The target is a DUF559 domain-containing protein from Rathayibacter.

Target sequence: MLPRAGAARLQEAIALVRDGAESRQETRFRLASVRAGLPEPLLQVPLFTPAGVFVGRPDGWYPRERVSWEYEGDGHRSSNRQFARDVGRYDDFLAIGVHPVRIVAAEFLPHPERSVERLRRALADRSVTNGP

Starting antibody Fv, numbered sequentially along each chain: VH: DVQLQESGPSLVKPSQTLSLTCSVTGDSITRDHWSWIRKFPGNRLEYMGYVDYDGDTYYNPSLKSRISITRDTSKNQYYLDLNSVTTEDTATYYCANQGFRYWGQGTLVTVSA VL: DIVLTQSPATLSVTPGNSVSLSCRASQSVRIYLHWYQQKSHESPRLLIKYANKLESGIPSRFSGSGSGTDFTLSINSVETEDFGMYFCQQVNSKPTTFGGGTKLEIK

Modelled complex:
């Protein structure tokens, strides 16, 4: 027996649990990277074109190196449209001079060190280029 | 899955304030940046400004003294106020996200006595 | 403000033929140029981002090229659904600005 107000609260709680589960995987990757000695990223920072047109909001951001990372869940497509949308976002970042690193669950879960190493390489390459 | 819908009066008298609402469904307005654009008779498009997800605004300098863009996150809506309108403000007004991927259907506002 | 000049103003084409639409900027916008289609009584539809990146869900007969000040939208084998207005937009400098449009109509 759920009153209308109780049903609304239940739906809100379900949404928060889903958001928490997705951010948990993002958090696991972030912590793995920090434990491996990589710097702490800025989280959820929106990125823009020079005209101030919104491009996207990556999960992690390194402003000095202009490196971003995003955690992508299982590669199985429940919708071709959603999958194509996600791939196009990385091309958008490249267009504005951002080096995006894609963290895929199929690689990260069994082999977290490989995902961290790809981020390490990206940061190292961009630090030499952008260093003082 | 993101949809935008403009609403407001279709007729406004000169010197009054043109006020429009954009209702957003399919995502929270706190997750993107939101814009107003207008199309004049003769097909000229003009970017008016945006409100970002922090609530900060940018206005086209051509409109800076007359324009205000605000939002209400609890209603998932954002608003356009354009003060002191003239017949030259007659246009179709669109709301759109800042990436310009999602647009409302547009609403024609006529400014006449 | 950066002025975008689109040409021609109107382009008549028989379906099945190919067309190219021009957009010229008053100063360099590098690659920061988008293309839109707008049909009568509809909102603009994003086609091309960053000069040459096809937006998801847009047919591959659309393509973009150019950089700096000269940009081209190409439509290979025009279909009846392609008729309407086409606009370019620069996203290089504030404020973002649009071109005057090209009307694509049936010959």
């Amino acid at each position: 027996m759920l009153p209308r107000a109780g049903a609304a609260r239940l739906q809100e709680a379900i949404a928060l649990v889903r958001d928490g589960a997705e951010s948990r995987q993002e958090t696991r990757f972030r912590l793995a990277s920090v434990r491996a000695g990589l710097p702490e990223p800025l989280l959820q920072v929106p990125l823009f074109t020079p005209a101030g047109v919104f491009v996207g909001r990556p999960d992690g951001w390194y402003p000095r190196e202009r490196v971003s990372w995003e955690y992508e869940g299982d590669g199985h497509r429940s919708s071709n449209r959603q999958f194509a949308r996600d791939v196009g976002r990385y091309d958008d970042f490249l267009a504005i001079g951002v080096h995006p690193v894609r963290i895929v669950a199929a690689e990260f879960l069994p082999h977290p060190e490989r995902s961290v190493e790809r981020l390490r390489r990206a940061l190292a390459d961009r630090s030499v280029t952008n260093g003082p | 899955d993101v949809q935008l819908q403009e609403s407001g009066p279709s007729l406004v008298k000169p010197s009054q304030t043109l006020s429009l609402t954009c209702s957003v469904t399919g995502d929270s307005i706190t997750r993107d940046h939101w814009s107003w654009i207008r199309k004049f008779p003769g097909n000229r498009l003009e970017y008016m400004g945006y409100v970002d997800y922090d609530g900060d605004t940018y206005y086209n300098p051509s409109l800076k003294s007359r324009i205000s863009i605000t939002r209400d996150t609890s209603k998932n809506q954002y608003y356009l106020d354009l003060n002191s309108v003239t017949t030259e403000d007659t246009a179709t007004y669109y709301c759109a996200n800042q990436g310009f991927r999602y647009w409302g259907q547009g609403t024609l506002v006529t400014v006449s006595a | 403000d950066i002025v975008l000049t689109q040409s021609p103003a109107t382009l008549s084409v028989t379906p099945g033929n190919s067309v190219s639409l021009s957009c010229r900027a008053s100063q360099s916008v590098r690659i920061y140029l988008h293309w839109y289609q707008q049909k009568s009584h509809e909102s603009p539809r994003l086609l091309i981002k960053y000069a040459n990146k096809l937006e998801s869900g847009i047919p591959s007969r659309f393509s973009g090229s150019g950089s700096g000040t000269d940009f081209t939208l190409s439509i290979n084998s025009v279909e009846t659904e392609d008729f309407g207005m086409y606009f370019c937009q620069q996203v290089n400098s504030k404020p973002t600005t649009f071109g005057g449009g090209t009307k694509l109509e049936i010959k």

All structures and outcomes here are computed predictions, and none has been checked by experiment.

Where does the heavy D32N, heavy Y50M variant land relative to the starting design? Heavy D32 rests against target F54, while heavy Y50 only grazes target G52.

Result: On par in predicted binding, so the start remains the running best. Heavy N32 just brushes target F54, and heavy M50 makes no lasting contact. Neither original side chain seems essential.

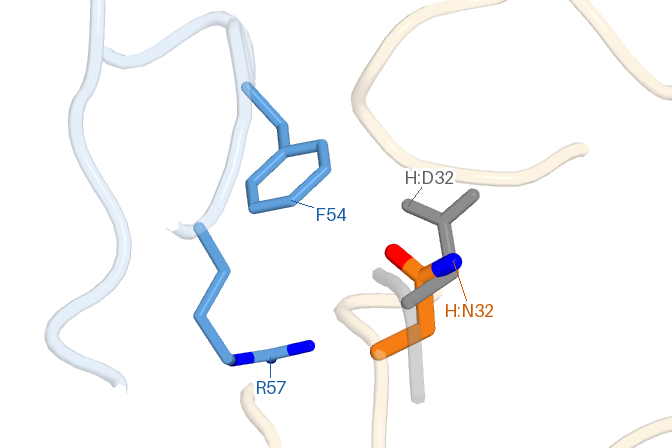
Heavy D32N near target F54 and R57, with the old side chain gray, the new one orange and target residues blue. Only one of the repeated predictions is pictured each time, with dashes for its possible hydrogen bonds; the text follows the consensus of the predictions, so the two can differ.

What do heavy G99V and light R30L do to binding? Heavy G99, in CDR-H3, skims target V53 and F54, and light R30 skims target P50.

Result: They weaken predicted binding sharply, and the variant cannot be placed reliably. A branched valine may crowd a spot that suits glycine, though the mutations are not tested separately.

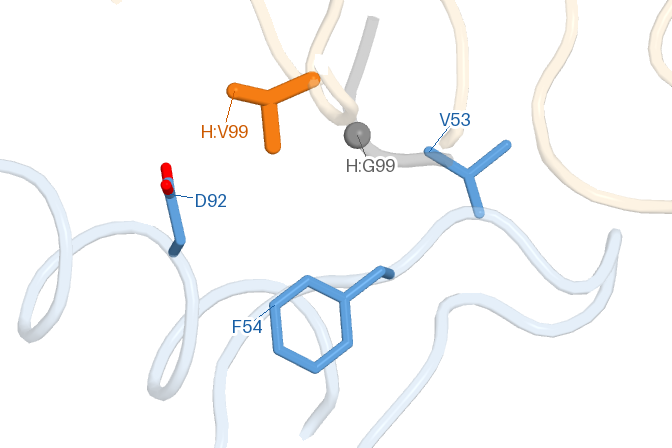
Heavy G99V with target V53, F54 and D92.

Does the heavy Y102F, light R30G variant retain less affinity than the running best? Heavy Y102 lies at the fringe of target R85, and light R30 at the fringe of target P50.

Result: Yes, it is predicted to retain less, and its pose is uncertain. Such faint original contacts do not explain the loss.

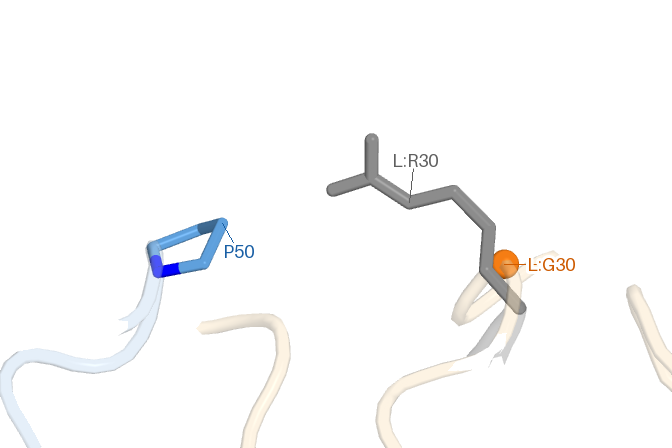
Light R30G beside target P50.

Where does the light Y32W, light V91I variant land? Light Y32 leans on target T49 and P50. Light V91 nestles against target T49 and V53, and its backbone hydrogen-bonds to target T49 and A51.

Result: Below the running best in predicted binding, with no dependable pose. Both replacements are larger, so the fit around this target loop may leave little spare room.

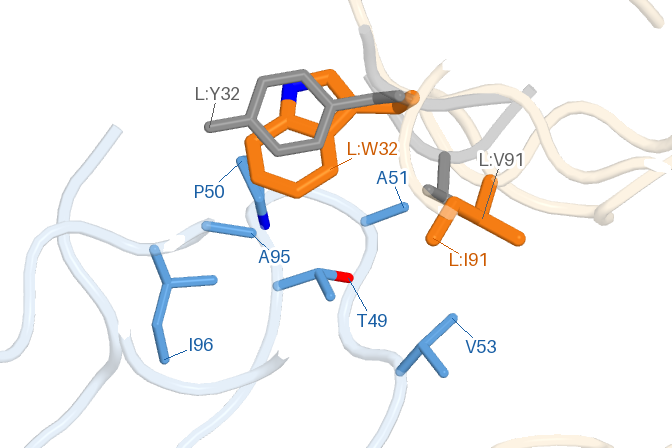
Light Y32W and V91I among target T49, P50, A51, V53, A95 and I96.

What do heavy G99P and light V91P do to binding? The glycine sits lightly against target V53 and F54, while the valine supplies backbone hydrogen bonds to target T49 and A51.

Result: They greatly weaken modelled binding, and no convincing pose emerges. Proline restricts the backbone and has no amide hydrogen to donate, so either mutation could distort a loop facing the target.

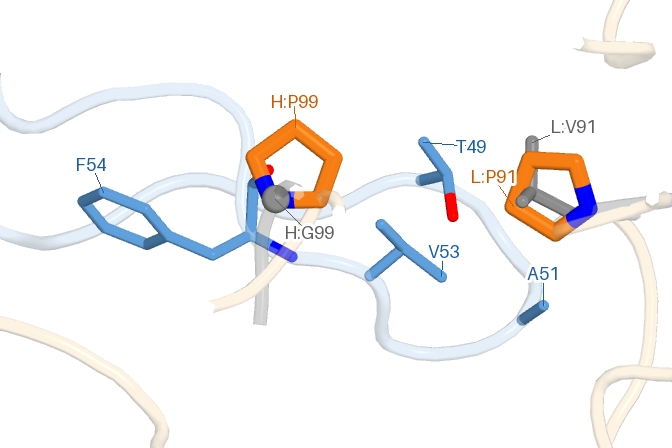
Light V91P and heavy G99P laid onto the earlier pose, with target T49, A51, V53 and F54.

Does the heavy H33D, heavy F100G variant retain less affinity? Heavy H33 lies against target F48 and F54, and heavy F100 covers target V53.

Result: Yes, far less is predicted, and the placement is unreliable. Two rings disappear from a hydrophobic patch and a negative charge arrives beside it. Either could be costly.

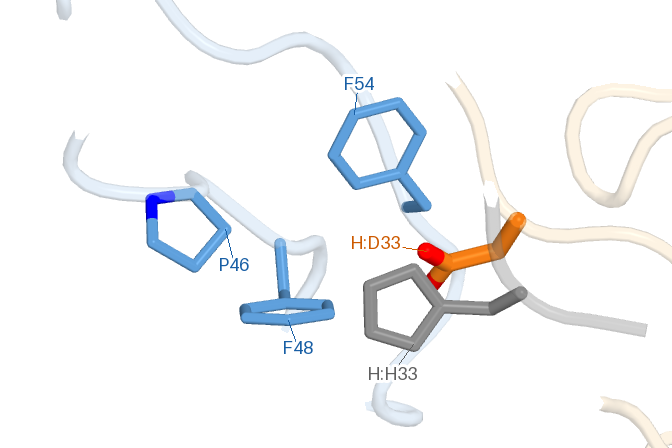
Heavy H33D near target P46, F48 and F54.

Where does the heavy G99W, heavy R101Q variant land? Heavy G99 is at the edge of target V53 and F54, and heavy R101 sits near the like charge of target R85.

Result: Far below the running best in predicted binding, without a trustworthy pose. Any relief of charge repulsion is apparently outweighed. Valine, proline and tryptophan at heavy 99 have all accompanied large losses, suggesting a need for glycine's size or flexibility.

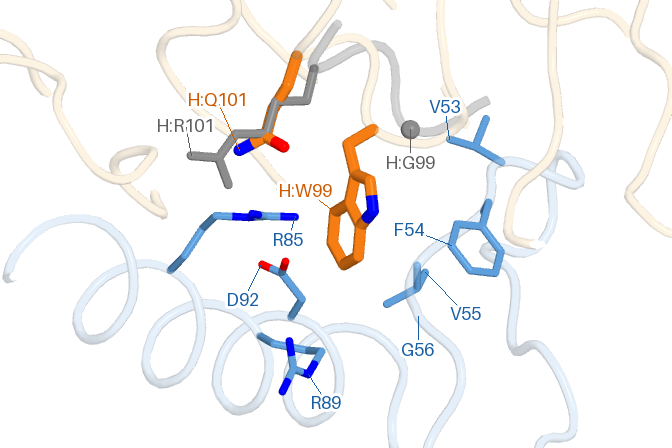
Heavy G99W and R101Q laid onto the earlier pose, with target V53, F54, V55, R85, R89 and D92.

What do heavy H33T and light S93R do to binding? The histidine contacts target F48 and F54, while the serine only brushes target A51.

Result: They weaken predicted binding and leave the pose unresolved. Threonine's hydroxyl may suit the phenylalanines poorly, or the long arginine may disturb CDR-L3.

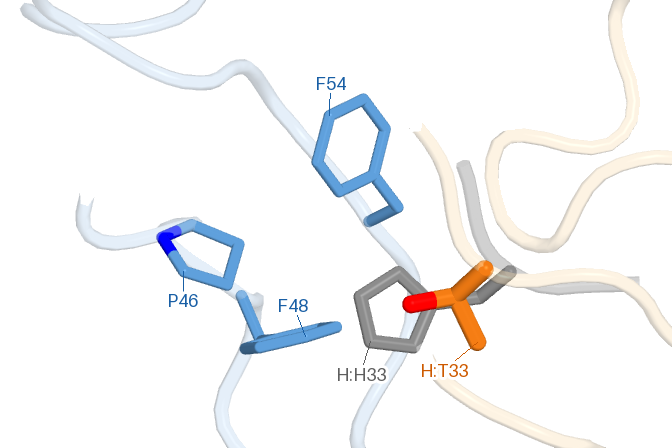
Heavy H33T near target P46, F48 and F54.

Does the light R30L, light I31P variant retain less affinity? Light R30 grazes target P50, and light I31 rests on A95 in a target helix.

Result: No, predicted affinity is about the same, and the running best stays. Light L30 has no stable contact and light P31 only skims target A95, but light Y50 now reaches target I96. This edge seems tolerant, which points toward heavy G99V as the trouble in the second trial.

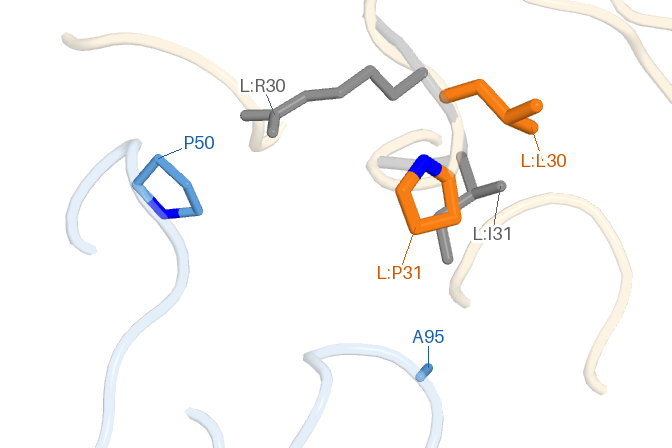
Light I31P and R30L with target P50 and A95.

Where does the heavy H33P, light K94R variant land? Heavy H33 meets target F48 and F54, and light K94 lies against target A51.

Result: Above the running best in predicted binding, so both mutations carry forward. Heavy P33 and light R94 keep those partners, and light T96 gains contact with target V53. Proline's compact, nonpolar ring plausibly suits the aromatic pair and may steady CDR-H1, though the arginine could share the credit.

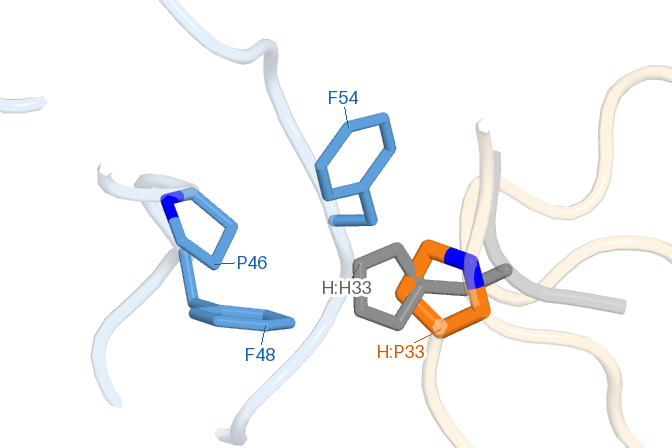
Heavy H33P with target P46, F48 and F54.

What do light Y32F and light S93A do to binding? In the new running best, light Y32 contacts target P50 and I96 and hydrogen-bonds to the backbone of target A95. Light S93 skims target P50 and A51.

Result: They strengthen predicted binding, and both are kept. Light F32 gives up the hydrogen bond but holds target P50 and I96, while light A93 stays peripheral. Elsewhere, heavy D52 gains a salt bridge with target R57 and heavy Y53 leaves target P46. The nonpolar ring seems to matter more than its hydroxyl, and the gain may partly come from that distant salt bridge.

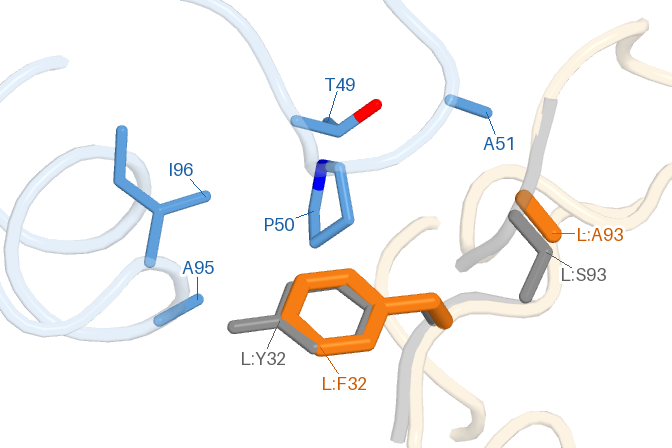
Light Y32F and S93A among target T49, P50, A51, A95 and I96.

Does the heavy P33R, light T96S variant retain less affinity? Heavy P33 sits against target F48 and F54, and light T96 against target V53.

Result: Yes, much less is predicted, and no reliable pose remains. Arginine brings bulk and charge to a hydrophobic patch near target R57, while serine lacks threonine's methyl group. Both could erode the packing.

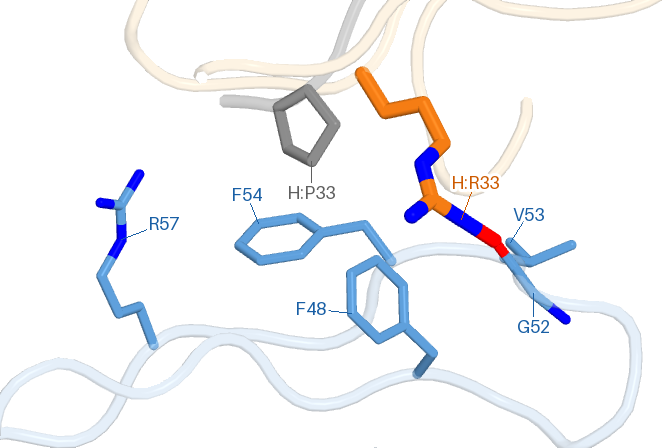
Heavy P33R with target F48, G52, V53, F54 and R57.

Where does the heavy D52E, light F32H variant land? Heavy D52 pairs with target R57, and light F32 contacts target P50 and I96.

Result: Below the running best in predicted binding. Heavy E52 loses the salt bridge despite keeping the charge, so length probably matters. Light H32 keeps both contacts, but its more polar ring may suit them less well.

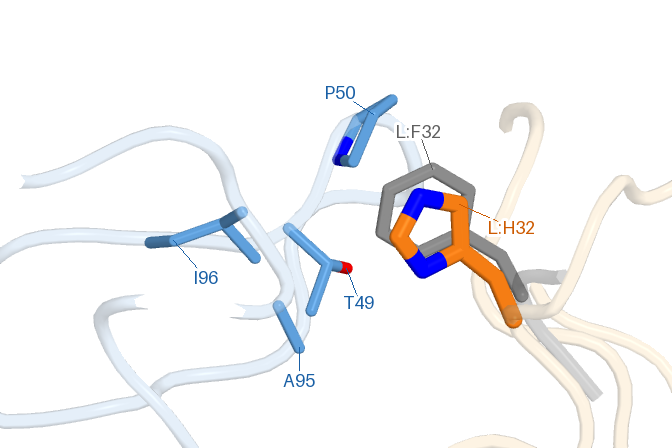
Light F32H with target T49, P50, A95 and I96.

What do heavy Y50E and light R94L do to binding? Heavy Y50 lightly touches target F48 and G52, and light R94 rests on target A51.

Result: They weaken predicted binding severely, leaving the placement uncertain. Methionine was tolerated at heavy 50, so a charge beside the hydrophobic loop is a plausible problem. The leucine may also contribute.

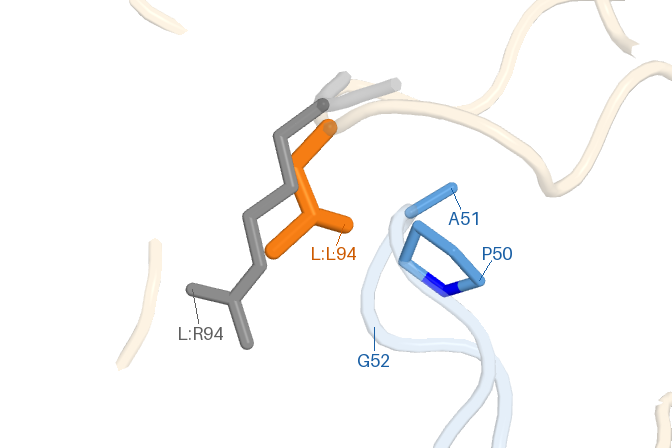
Light R94L laid onto the earlier pose, with target P50, A51 and G52.

Does the light I31V, light V91T variant retain less affinity? Light I31 now only grazes target A95. Light V91 contacts target T49 and V53 and makes backbone hydrogen bonds to target T49 and A51.

Result: Yes, it is predicted to retain less. Light V31 loses contact and light T91 keeps the valine's interactions, but the pose shifts. Heavy Y53 gains target P46, heavy Q98 gains target V53, and heavy R101 forms a salt bridge with target D92. Meanwhile, heavy D52 parts from target R57 and light Y50 from target T49. A hydroxyl in a snug nonpolar site may prompt this unfavorable trade.

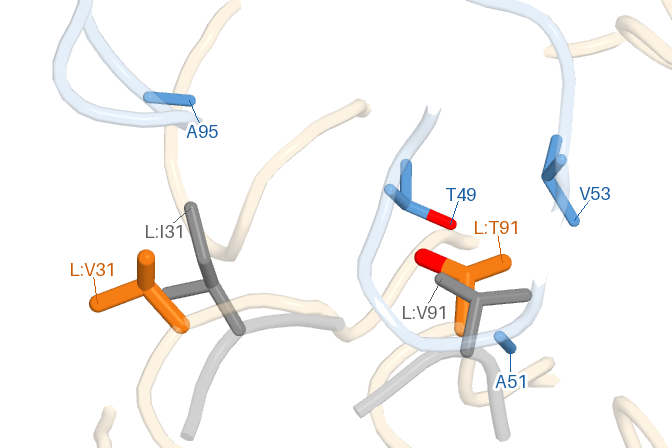
Light V91T and I31V with target T49, A51, V53 and A95.

Where does the light R30G, light F32D variant land? Light R30 brushes target P50, while light F32 lies against target P50 and I96.

Result: Far below the running best in predicted binding. Neither new residue holds a contact, and light Y50 loses target T49, although light R94 picks up target G52. Replacing the ring with a small, charged side chain is the likelier cause, but light R30G also appeared in an earlier loss.

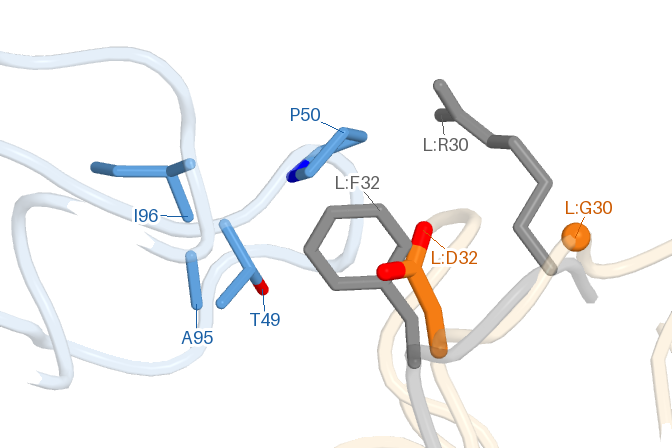
Light F32D and R30G with target T49, P50, A95 and I96.

The best design overall carries heavy H33P with light Y32F, S93A and K94R. Its predicted binding is far better than the start's, and its modelled interface is moderately confident.

Final sequence: VH: DVQLQESGPSLVKPSQTLSLTCSVTGDSITRDPWSWIRKFPGNRLEYMGYVDYDGDTYYNPSLKSRISITRDTSKNQYYLDLNSVTTEDTATYYCANQGFRYWGQGTLVTVSA VL: DIVLTQSPATLSVTPGNSVSLSCRASQSVRIFLHWYQQKSHESPRLLIKYANKLESGIPSRFSGSGSGTDFTLSINSVETEDFGMYFCQQVNARPTTFGGGTKLEIK

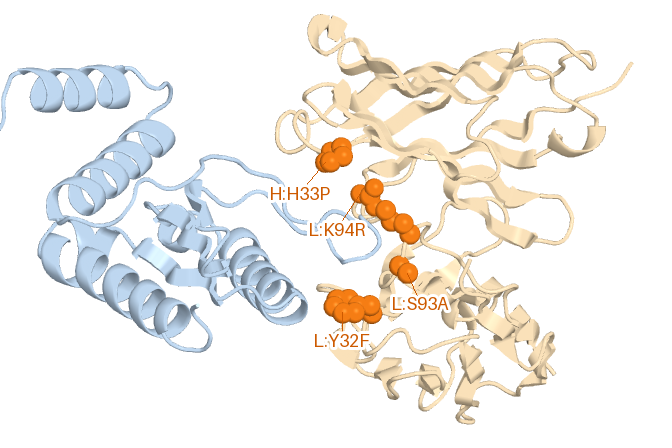
The final complex, with the target pale blue, the binder pale orange and the changed side chains as orange spheres.

The predictions favor a close, largely nonpolar fit around the target loop from F48 to F54. Compact heavy P33 meets target F48 and F54, aromatic light F32 spans target P50 and I96, and heavy F100, light V91 and light T96 surround target V53. Light R94 lies against target A51, and light Y50 links target T49 to the helix at D92 and A95.

Backbone hydrogen bonds from light V91, heavy Q98 and heavy R31 secure the loop. Charge is favored where it has a partner: the short heavy D52 with target R57, and light K49 with target D92.

Because mutations came in pairs, individual preferences remain inferences. They point to keeping glycine at heavy 99 and valine at light 91, and to avoiding charge at heavy 33, heavy 50 and light 32, extra bulk at light 32, and a longer acid at heavy 52.